# Editing an antibody Fv against a ParE-like toxin

The target is a type II bacterial toxin-antitoxin system ParE-like toxin domain-containing protein from Petrotogaceae.

Target sequence: MGEFSSKTIKELISLINEETSSNSLKLFKNDVKKLKDRNLLLKIFSAVREIKIDYSVGDLKTGDLCGVRTVKINYNNVAYRIAYYVDKPILDSEKVNIMFIHVGSRGNFYKELRDYFRNQKSILKYINNKAI

Starting Fv, numbered sequentially along each chain: VH: EVQLQESGPGLVKPSETLSLTCTVSGDTMSGLLYNWIRQPPGRALEWMGYITGSGRTSYSLSLRSRITISRDTSKNQYSLRLSSVTAADTAMYYCALTDLRILATDYWGQGTTVTVSS VL: DIVLTQSPSSLSASVGDRVTITCRASESVLKYGDNELHWFQQKPGKAPKLLIYLADKLESGVPSRFSGSGSGTDFTLTISSLQPEDFATYYCQQFSNYRFTFGQGTKLEIK

Here is the predicted structure of the unmutated complex.
């Protein structure tokens, strides 16, 4: 499918940033900016949209990452993952906030995620206590 | 293969609540939207709403004040409630599944007719 | 919500004819490289059947005489050589703002 064939990597990064503009952490924004593969960016964009429609598509983590959710993207025989969390600020409302945390390859994904939280402990505490 | 079967009363009195259940068999995947779609006799298809695997709902703007869709995952069922019905709610009611990855509705029940009459 | 307007509302055609049906969206349905516009066939008393998804992709088991084309706001369903079993009402469907809408339908009758 060459339907995005006319869009540059820069344009695809901009589209992902627009789709997640109020709903992503700095780590996620930086992760996306570093990607130089157009077709991978398309798969990430598709996954972001799927998560926004149905956040239960991601695996809910336990332990030190309690409240974090992840989805897997297979691309060119490499497993990539997106981490996000979901909170529900009003108990009996259907409104949820979905926050994108990190995208990376499987080999370093969890190490990078934990390294980020080591320097952002208040965010992790919020996720552990408030995320659904 | 995924199969869908609608069940519920075929006759509902005006001002009461229409209540239908869809039983889903063979559903083993995530990423489905669980829809209700209706069609008044001789009229166009009308999407009513869906519920997701996470329990989030989305409803058509015209029905959102009267509609509730809920899901019982332990029974592989999801349900429609439409309150304060009138003769205009007489229709064939379908349950249907959308694959979230393409957003196309590719599994349909056979439909069940509901008549609103005193 | 995006309004889908189908043209014509009905038509008569003979077996063997090439038939085209259009669907016009009030706003673009091109979402991130995909036109989220789908075509369904519905015969009387039966549930709708998906024919074409994402504007131009043929659903499994659907005869190759059916094809879809278009982008953005203007879409066409084509039956290249009409068969007796193709009498039906045809609907387009789209997704936007977490809601689906259908076109009003096009009834295809044999002349």
């Amino acid at each position: 499918m060459g339907e995005f064939s006319s869009k540059t990597i820069k344009e695809l990064i901009s589209l992902i940033n627009e789709e997640t503009s109020s709903n992503s952490l700095k780590l996620f924004k930086n992760d996306v900016k570093k990607l130089k593969d157009r077709n991978l960016l398309l798969k990430i964009f598709s996954a972001v949209r799927e998560i926004k429609i149905d956040y239960s598509v991601g695996d809910l983590k336990t332990g030190d990452l309690c409240g974090v959710r992840t989805v897997k993207i297979n691309y060119n025989n490499v497993a990539y993952r997106i981490a996000y969390y979901v909170d529900k600020p009003i108990l009996d409302s259907e409104k949820v906030n979905i926050m994108f945390i990190h995208v990376g390859s499987r080999g370093n994904f969890y190490k990078e995620l934990r390294d980020y939280f080591r320097n952002q402990k208040s965010i992790l505490k919020y996720i552990n206590n408030k995320a659904i | 293969e995924v199969q869908l079967q609608e069940s519920g009363p075929g006759l509902v009195k005006p001002s009461e609540t229409l209540s239908l259940t869809c039983t889903v068999s063979g559903d083993t995947m995530s990423g489905l939207l669980y829809n209700w779609i209706r069609q008044p006799p001789g009229r166009a298809l009308e999407w009513m709403g869906y519920i997701t695997g996470s329990g989030r709902t989305s409803y058509s703007l015209s029905l959102r004040s009267r509609i509730t869709i809920s899901r019982d995952t332990s029974k592989n069922q999801y349900s429609l409630r439409l309150s304060s019905v009138t003769a205009a709610d007489t229709a064939m009611y379908y349950c249907a599944l959308t694959d979230l990855r393409i957003l196309a509705t590719d599994y349909w029940g056979q439909g069940t007719t509901v008549t609103v009459s005193s | 919500d995006i309004v889908l307007t189908q043209s014509p509302s009905s038509l008569s055609a003979s077996v063997g004819d090439r038939v085209t049906i259009t669907c016009r969206a009030s706003e673009s349905v091109l979402k991130y490289g995909d036109n989220e516009l789908h075509w369904f066939q519905q015969k009387p008393g039966k549930a709708p059947k998906l024919l074409i998804y994402l504007a131009d992709k043929l659903e499994s088991g659907v005869p190759s005489r059916f094809s879809g084309s278009g982008s953005g706001t203007d879409f066409t369903l084509t039956i290249s050589s009409l068969q007796p079993e193709d009498f039906a009402t045809y609907y387009c469907q789209q997704f936007s703002n977490y809601r689906f809408t259908f076109g009003q339908g096009t009834k295809l009758e044999i002349k």

Every structure and binding outcome here comes from computation rather than experiment.

## CDR-L1 and CDR-H2

The first variant combines heavy-chain tyrosine 50 to phenylalanine and serine 54 to arginine with light-chain tyrosine 32 to isoleucine. Its predicted interface is far worse than that of the starting design, our initial baseline. Originally, light-chain Tyr32 lies against target Phe4, Phe45 and Arg49 and hydrogen-bonds to Glu19, while heavy-chain Ser54 hydrogen-bonds to target Asp54 and Ser56. Either replacement could hurt, but the variant has no reliable pose to show which.

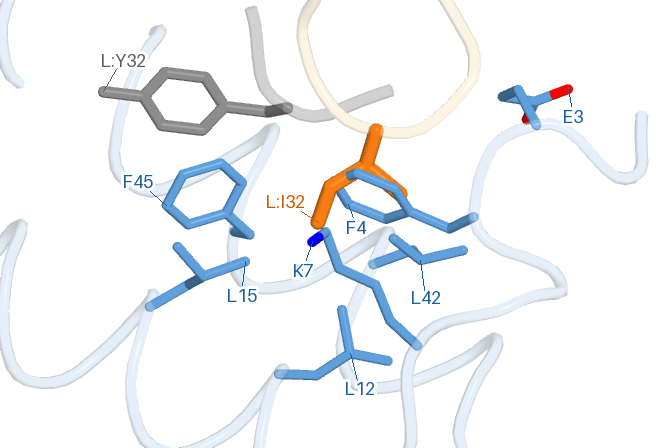
Light-chain tyrosine 32 to isoleucine on the baseline pose, with the old side chain gray, the new one orange and target residues, including Phe4, Leu15 and Phe45, blue. Throughout, dashed lines are the polar contacts of just the one model drawn; only those that persist from model to model count as bonds in the text.

Next come heavy-chain threonine 28 to leucine and threonine 52 to valine, plus light-chain tyrosine 32 to phenylalanine. The complex is predicted to be tighter, and all three edits enter the baseline. Lacking the hydroxyl, light-chain Phe32 gives up the bond to target Glu19 and settles against Leu15 and Phe45, plausibly a better home for a nonpolar ring. Heavy-chain Val52 touches target Asp54 as threonine did, and heavy-chain position 28 has no lasting contact either way. The credit is shared.

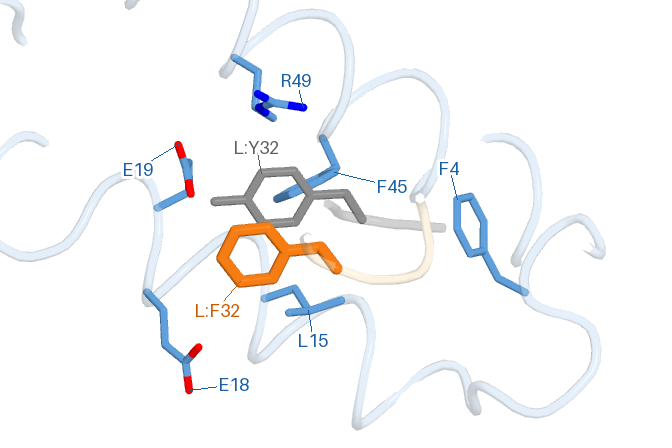
Light-chain tyrosine 32 to phenylalanine, beside target Leu15, Glu19, Phe45 and Arg49.

If you apply heavy-chain serine 54 to alanine and light-chain aspartate 56 to methionine, predicted binding goes up, so both are kept. Heavy-chain Ala54 preserves the backbone hydrogen bonds to target Asp54 and Ser56 and the packing against Tyr55, suggesting the hydroxyl is dispensable. Light-chain position 56 stays off the interface, while light-chain Phe32 adds a contact with target Ser46. These small shifts don't fully explain the gain.

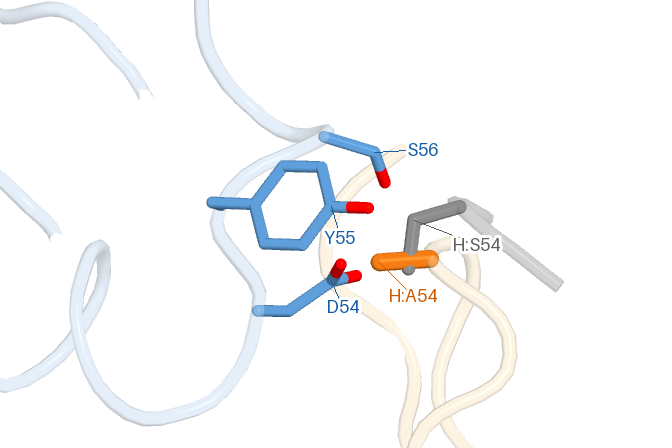
Heavy-chain serine 54 to alanine, beside target Asp54, Tyr55 and Ser56.

The short version for heavy-chain alanine 54 to isoleucine and arginine 101 to isoleucine: much worse predicted binding. No dependable pose emerges. A branched side chain may crowd heavy-chain position 54 where its backbone meets target Asp54 and Ser56. Heavy-chain Arg101 only grazes target Glu50, though losing its opposite charge could also matter.

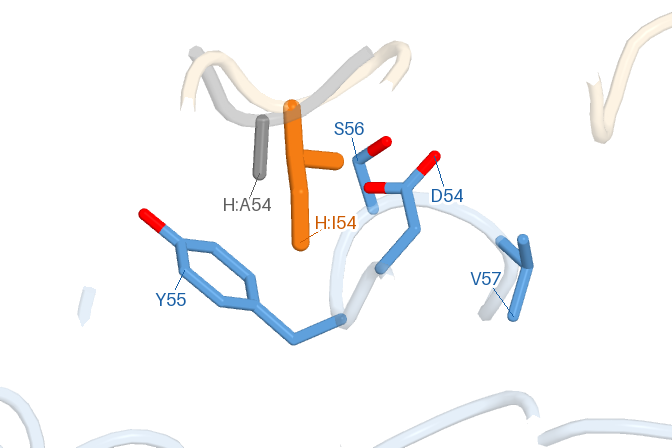
Heavy-chain alanine 54 to isoleucine on the baseline pose, near target Asp54, Tyr55, Ser56 and Val57.

For heavy-chain arginine 56 to threonine and leucine 103 to isoleucine, with light-chain tyrosine 98 to lysine, the computed call is strongly unfavorable. In the baseline, heavy-chain Arg56 rests on target Tyr55 and Val96, and light-chain Tyr98 on target Glu19 and Ile53. Threonine probably lacks the reach, and lysine trades a ring for a charge, but the variant's placement is too uncertain to check.

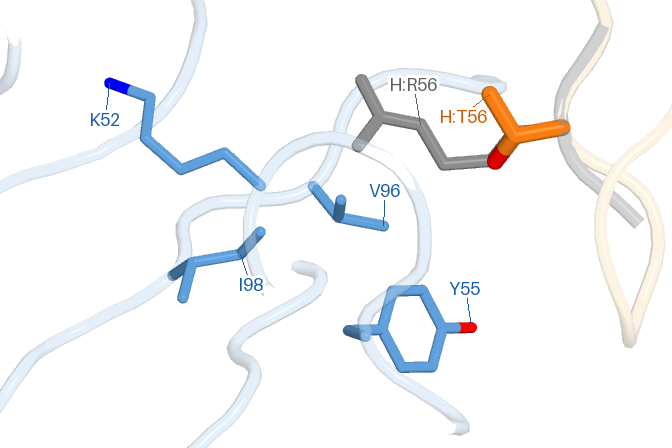
Heavy-chain arginine 56 to threonine on the baseline pose, near target Lys52, Tyr55, Val96 and Ile98.

The binder bearing heavy-chain glycine 53 to arginine and alanine 54 to asparagine, plus light-chain phenylalanine 32 to tyrosine, is predicted to underperform the baseline badly. By now light-chain Phe32 sits among target Leu12, Leu15, Leu42, Phe45, Ser46 and Arg49, largely nonpolar surroundings where a hydroxyl may be costly. Still, the starting design accommodates tyrosine, so the two enlarged heavy-chain residues could equally explain why this variant finds no clear pose.

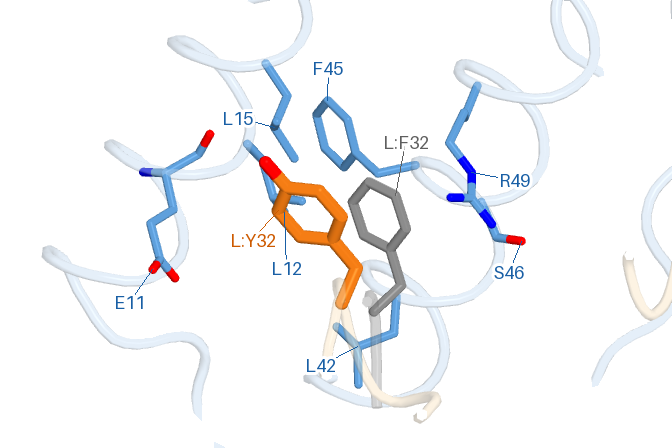
Light-chain phenylalanine 32 to tyrosine on the baseline pose, among target Leu12, Leu15, Leu42 and Phe45.

## CDR-H3 and the neighboring loops

With heavy-chain alanine 54 to serine and leucine 103 to glycine, plus light-chain glutamate 36 to tyrosine, the modelled interface is far worse than the baseline's. Light-chain Glu36 forms a salt bridge with target Arg49 that neutral tyrosine cannot reproduce. Heavy-chain Leu103 only brushes that arginine, although glycine might loosen its loop. Without a trustworthy pose, the lost charge pair is just one suspect.

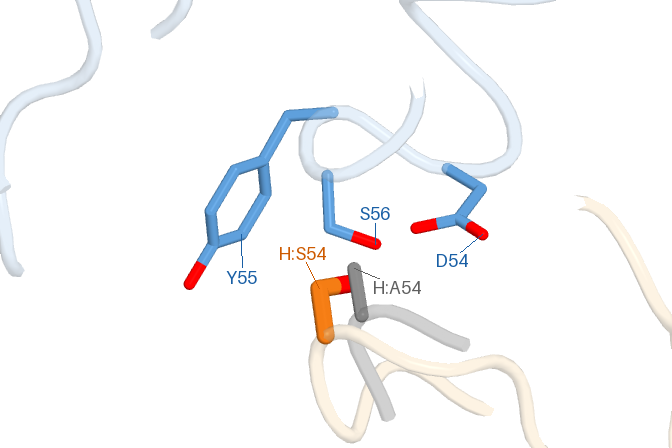
Heavy-chain alanine 54 to serine, beside target Asp54, Tyr55 and Ser56.

The complex carrying heavy-chain tyrosine 50 to phenylalanine, arginine 56 to histidine and leucine 103 to tyrosine is expected to be much looser. Its geometry is unresolved. Heavy-chain Tyr50 and Leu103 make only glancing baseline contacts, with target Ile53 and Arg49 respectively. Heavy-chain Arg56 has more to lose, and the shorter histidine may fail to span target Tyr55 and Val96.

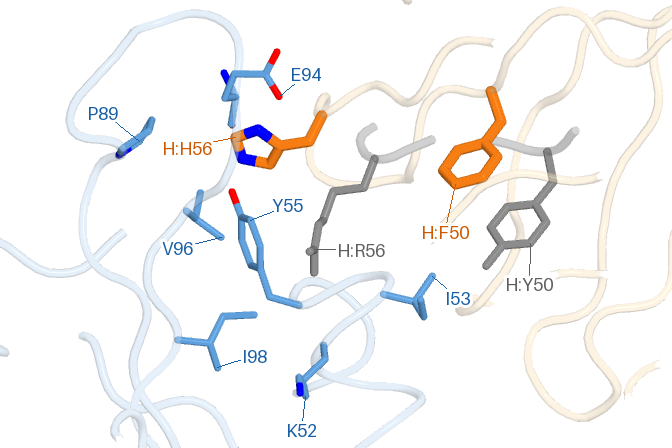
Heavy-chain arginine 56 to histidine and tyrosine 50 to phenylalanine, near target Lys52, Ile53, Tyr55 and Val96.

Apply heavy-chain arginine 101 to tyrosine and leucine 103 to phenylalanine with light-chain tyrosine 98 to lysine, and predicted binding drops sharply. The new heavy-chain rings replace residues that merely skim target Glu50 and Arg49, and no convincing pose results. Both variants with light-chain Lys98 fare poorly, hinting that the ring on target Ile53 matters, though neither isolates it.

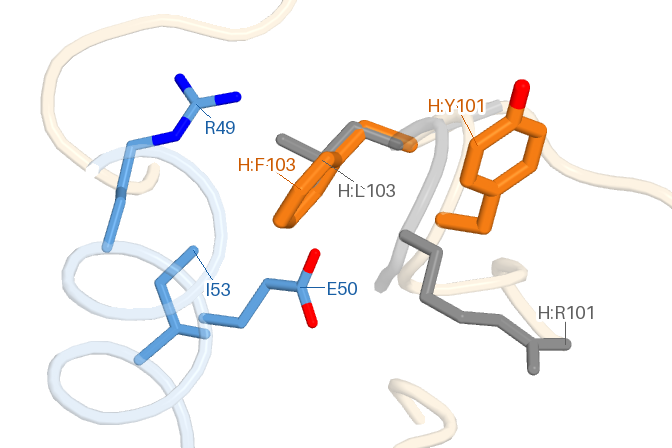
Heavy-chain arginine 101 to tyrosine and leucine 103 to phenylalanine on the baseline pose, near target Arg49, Glu50 and Ile53.

## Around target Asp54 and Ser56

In brief, for heavy-chain leucine 32 to valine, valine 52 to serine and glycine 53 to tyrosine: about the same predicted binding, so the baseline stays. Heavy-chain Ser52 gains a hydrogen bond to the target Ile53 backbone. Heavy-chain Tyr53 leans on target Ser56 but lacks glycine's backbone bond to target Asp54, and heavy-chain Ala54 loses its bond to target Ser56. Heavy-chain Ser30 and Gly31 pick up bonds to those two target residues, so gains and losses appear to cancel.

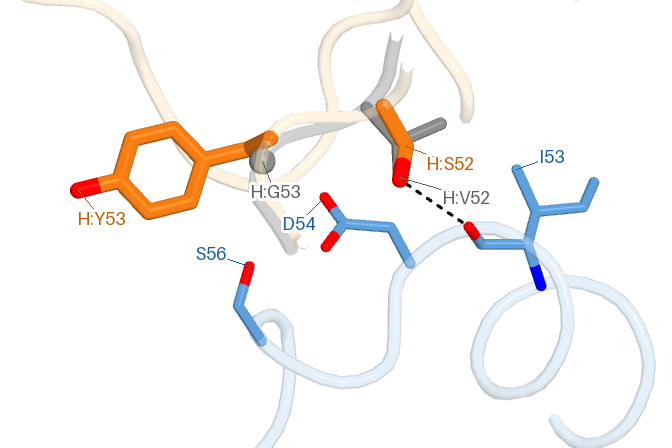
Heavy-chain valine 52 to serine and glycine 53 to tyrosine, beside target Ile53, Asp54 and Ser56.

For heavy-chain alanine 54 to serine with light-chain lysine 31 to arginine, the prediction is strongly unfavorable. Serine keeps alanine's contacts and adds a side-chain hydrogen bond to target Asp54, and light-chain Leu30 reaches target Glu3. However, light-chain Arg31 puts positive charge close to target Arg49, which lysine scarcely touched. Repulsion is a plausible cause, as is the cost of stripping water from the serine. Extra contacts alone don't guarantee an improvement.

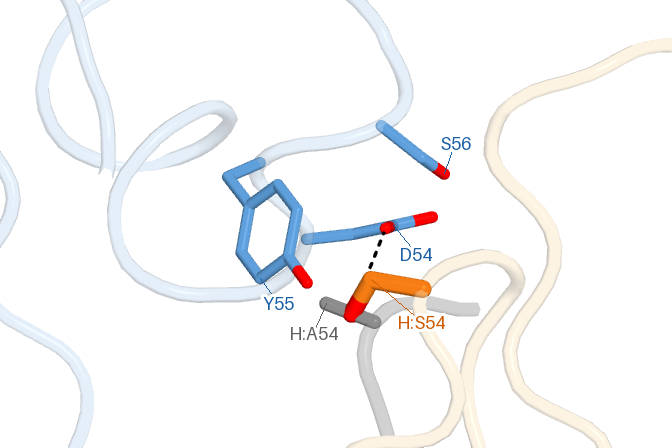
Heavy-chain alanine 54 to serine, shown with target Asp54, Tyr55 and Ser56.

## The helical surface from target Phe45 to Ile53

With heavy-chain tyrosine 50 to glycine and arginine 101 to lysine, plus light-chain phenylalanine 32 to methionine, the computed interface is far worse than the baseline's. Flexible methionine may fill the patch around target Leu15 and Phe45 less well than a ring. Removing heavy-chain Tyr50 could also undermine the binder's own packing. Both are inferences, since the variant cannot be placed reliably.

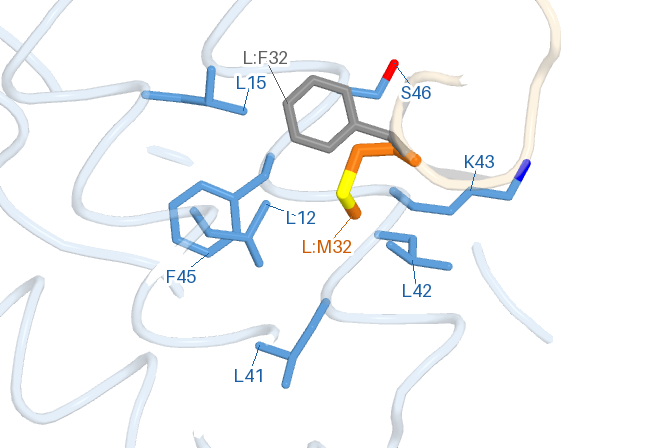
Light-chain phenylalanine 32 to methionine on the baseline pose, among target Leu12, Leu15, Leu42 and Phe45.

The complex with heavy-chain glycine 53 to leucine and leucine 100 to alanine is predicted to be much looser. Heavy-chain Leu100 normally covers target Glu50 and Ile53, and alanine is probably too short for that job. No firm pose confirms this, but bulk at heavy-chain position 53 is a less persuasive explanation, given that an earlier variant tolerates tyrosine there.

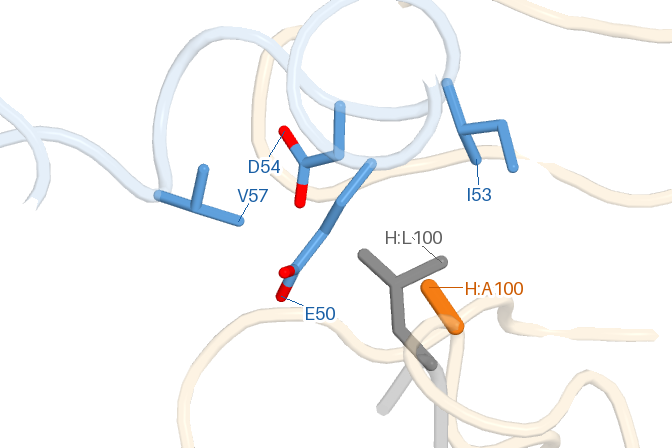
Heavy-chain leucine 100 to alanine, near target Glu50, Ile53, Asp54 and Val57.

If heavy-chain leucine 100 to alanine is paired with light-chain phenylalanine 95 to arginine, expected binding falls steeply. Both original side chains press on target Ile53. Shrinking one and charging the other likely strips the hydrophobic cover from that isoleucine, although the new arrangement is uncertain.

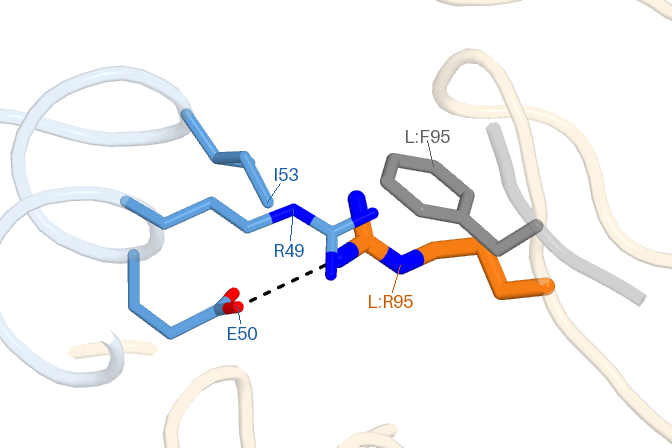
Light-chain phenylalanine 95 to arginine, near target Arg49, Glu50 and Ile53.

## The loops around target Ile53 and Asp54

The short answer for heavy-chain glycine 53 to asparagine with light-chain phenylalanine 95 to serine: worse predicted binding. Heavy-chain position 53 swaps its backbone bond to target Asp54 for a side-chain bond to target Ser56, which heavy-chain Ala54 no longer bonds. Light-chain Ser95 and Ser96 make backbone bonds to target Arg49, but these seemingly don't repay the loss of the ring against target Ile53.

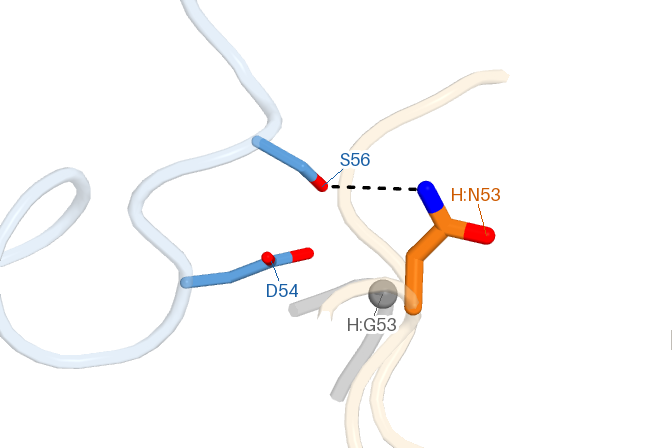
Heavy-chain glycine 53 to asparagine, beside target Asp54 and Ser56.

For heavy-chain glycine 53 to asparagine with aspartate 99 to proline, the computed call is favorable, and both edits join the baseline. Here heavy-chain Asn53 retains the backbone bond to target Asp54, while heavy-chain Ala54 again loses its bond to target Ser56. Heavy-chain position 99 has no persistent target contact before or after, so the contacts don't explain the gain. Proline might stiffen the loop presenting heavy-chain Leu100, but it is never tested alone.

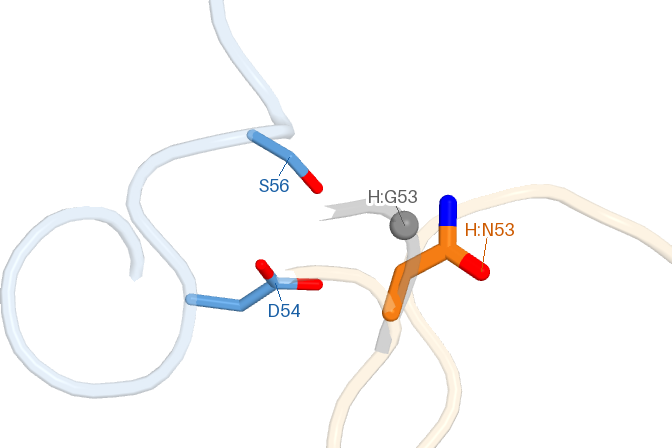
Heavy-chain glycine 53 to asparagine, shown with target Asp54 and Ser56.

The binder bearing heavy-chain leucine 100 to aspartate and light-chain phenylalanine 95 to isoleucine is predicted to fall far short of the baseline. It adopts a different pose, in which neither position holds a target contact. Aspartate is probably a poor match for the original site, where it would face acidic target Glu50 and nonpolar Ile53. The missing ring may contribute too.

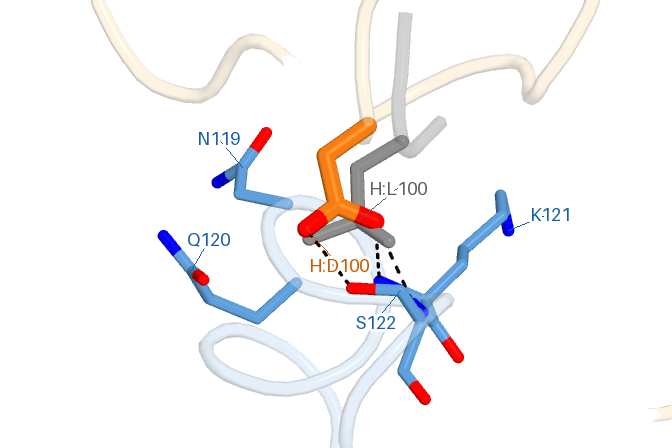
Heavy-chain leucine 100 to aspartate, with the baseline binder laid onto the variant's pose, near target Asn119, Gln120, Lys121 and Ser122.

## The whole interface

The best design carries heavy-chain Leu28, Val52, Asn53, Ala54 and Pro99 with light-chain Phe32 and Met56. Its interface is confidently modelled and predicted to be far better than the starting one.

Final sequence: VH: EVQLQESGPGLVKPSETLSLTCTVSGDLMSGLLYNWIRQPPGRALEWMGYIVNAGRTSYSLSLRSRITISRDTSKNQYSLRLSSVTAADTAMYYCALTPLRILATDYWGQGTTVTVSS VL: DIVLTQSPSSLSASVGDRVTITCRASESVLKFGDNELHWFQQKPGKAPKLLIYLAMKLESGVPSRFSGSGSGTDFTLTISSLQPEDFATYYCQQFSNYRFTFGQGTKLEIK

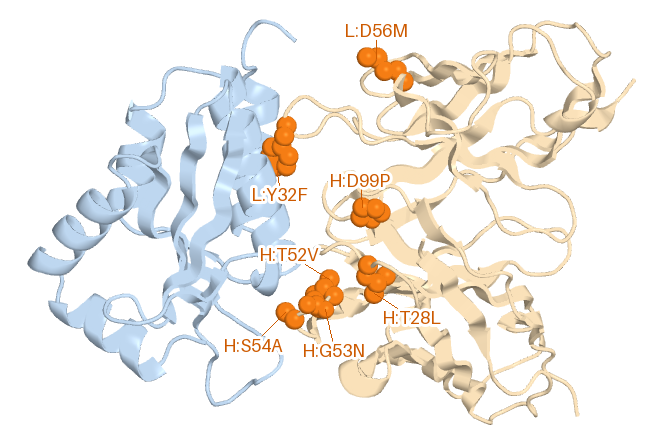
The final complex, with the target pale blue, the binder pale orange and side chains that differ from the start as orange spheres.

Since every variant combines edits, the preferences at single positions are inferred. The predictions favor hydrophobic cover in two places: light-chain Phe32 against target Leu12, Leu15 and Phe45, and heavy-chain Leu100 with the rings of light-chain Phe95 and Tyr98 around target Ile53. They also favor an acid at light-chain position 36 to pair with target Arg49, and the long heavy-chain Arg56, which lies on target Tyr55 and Val96 and bonds to the Lys52 backbone.

Target Asp54 is held by the backbone of heavy-chain positions 53 and 54, with heavy-chain Val52 alongside. Of the first two, position 54 does best as a small alanine, while 53 can take asparagine or tyrosine, depending on the accompanying edits.

The predictions argue against bulk at heavy-chain position 54, added positive charge close to target Arg49, replacing the ring at light-chain position 32, and shrinking or charging the side chains that cover target Ile53.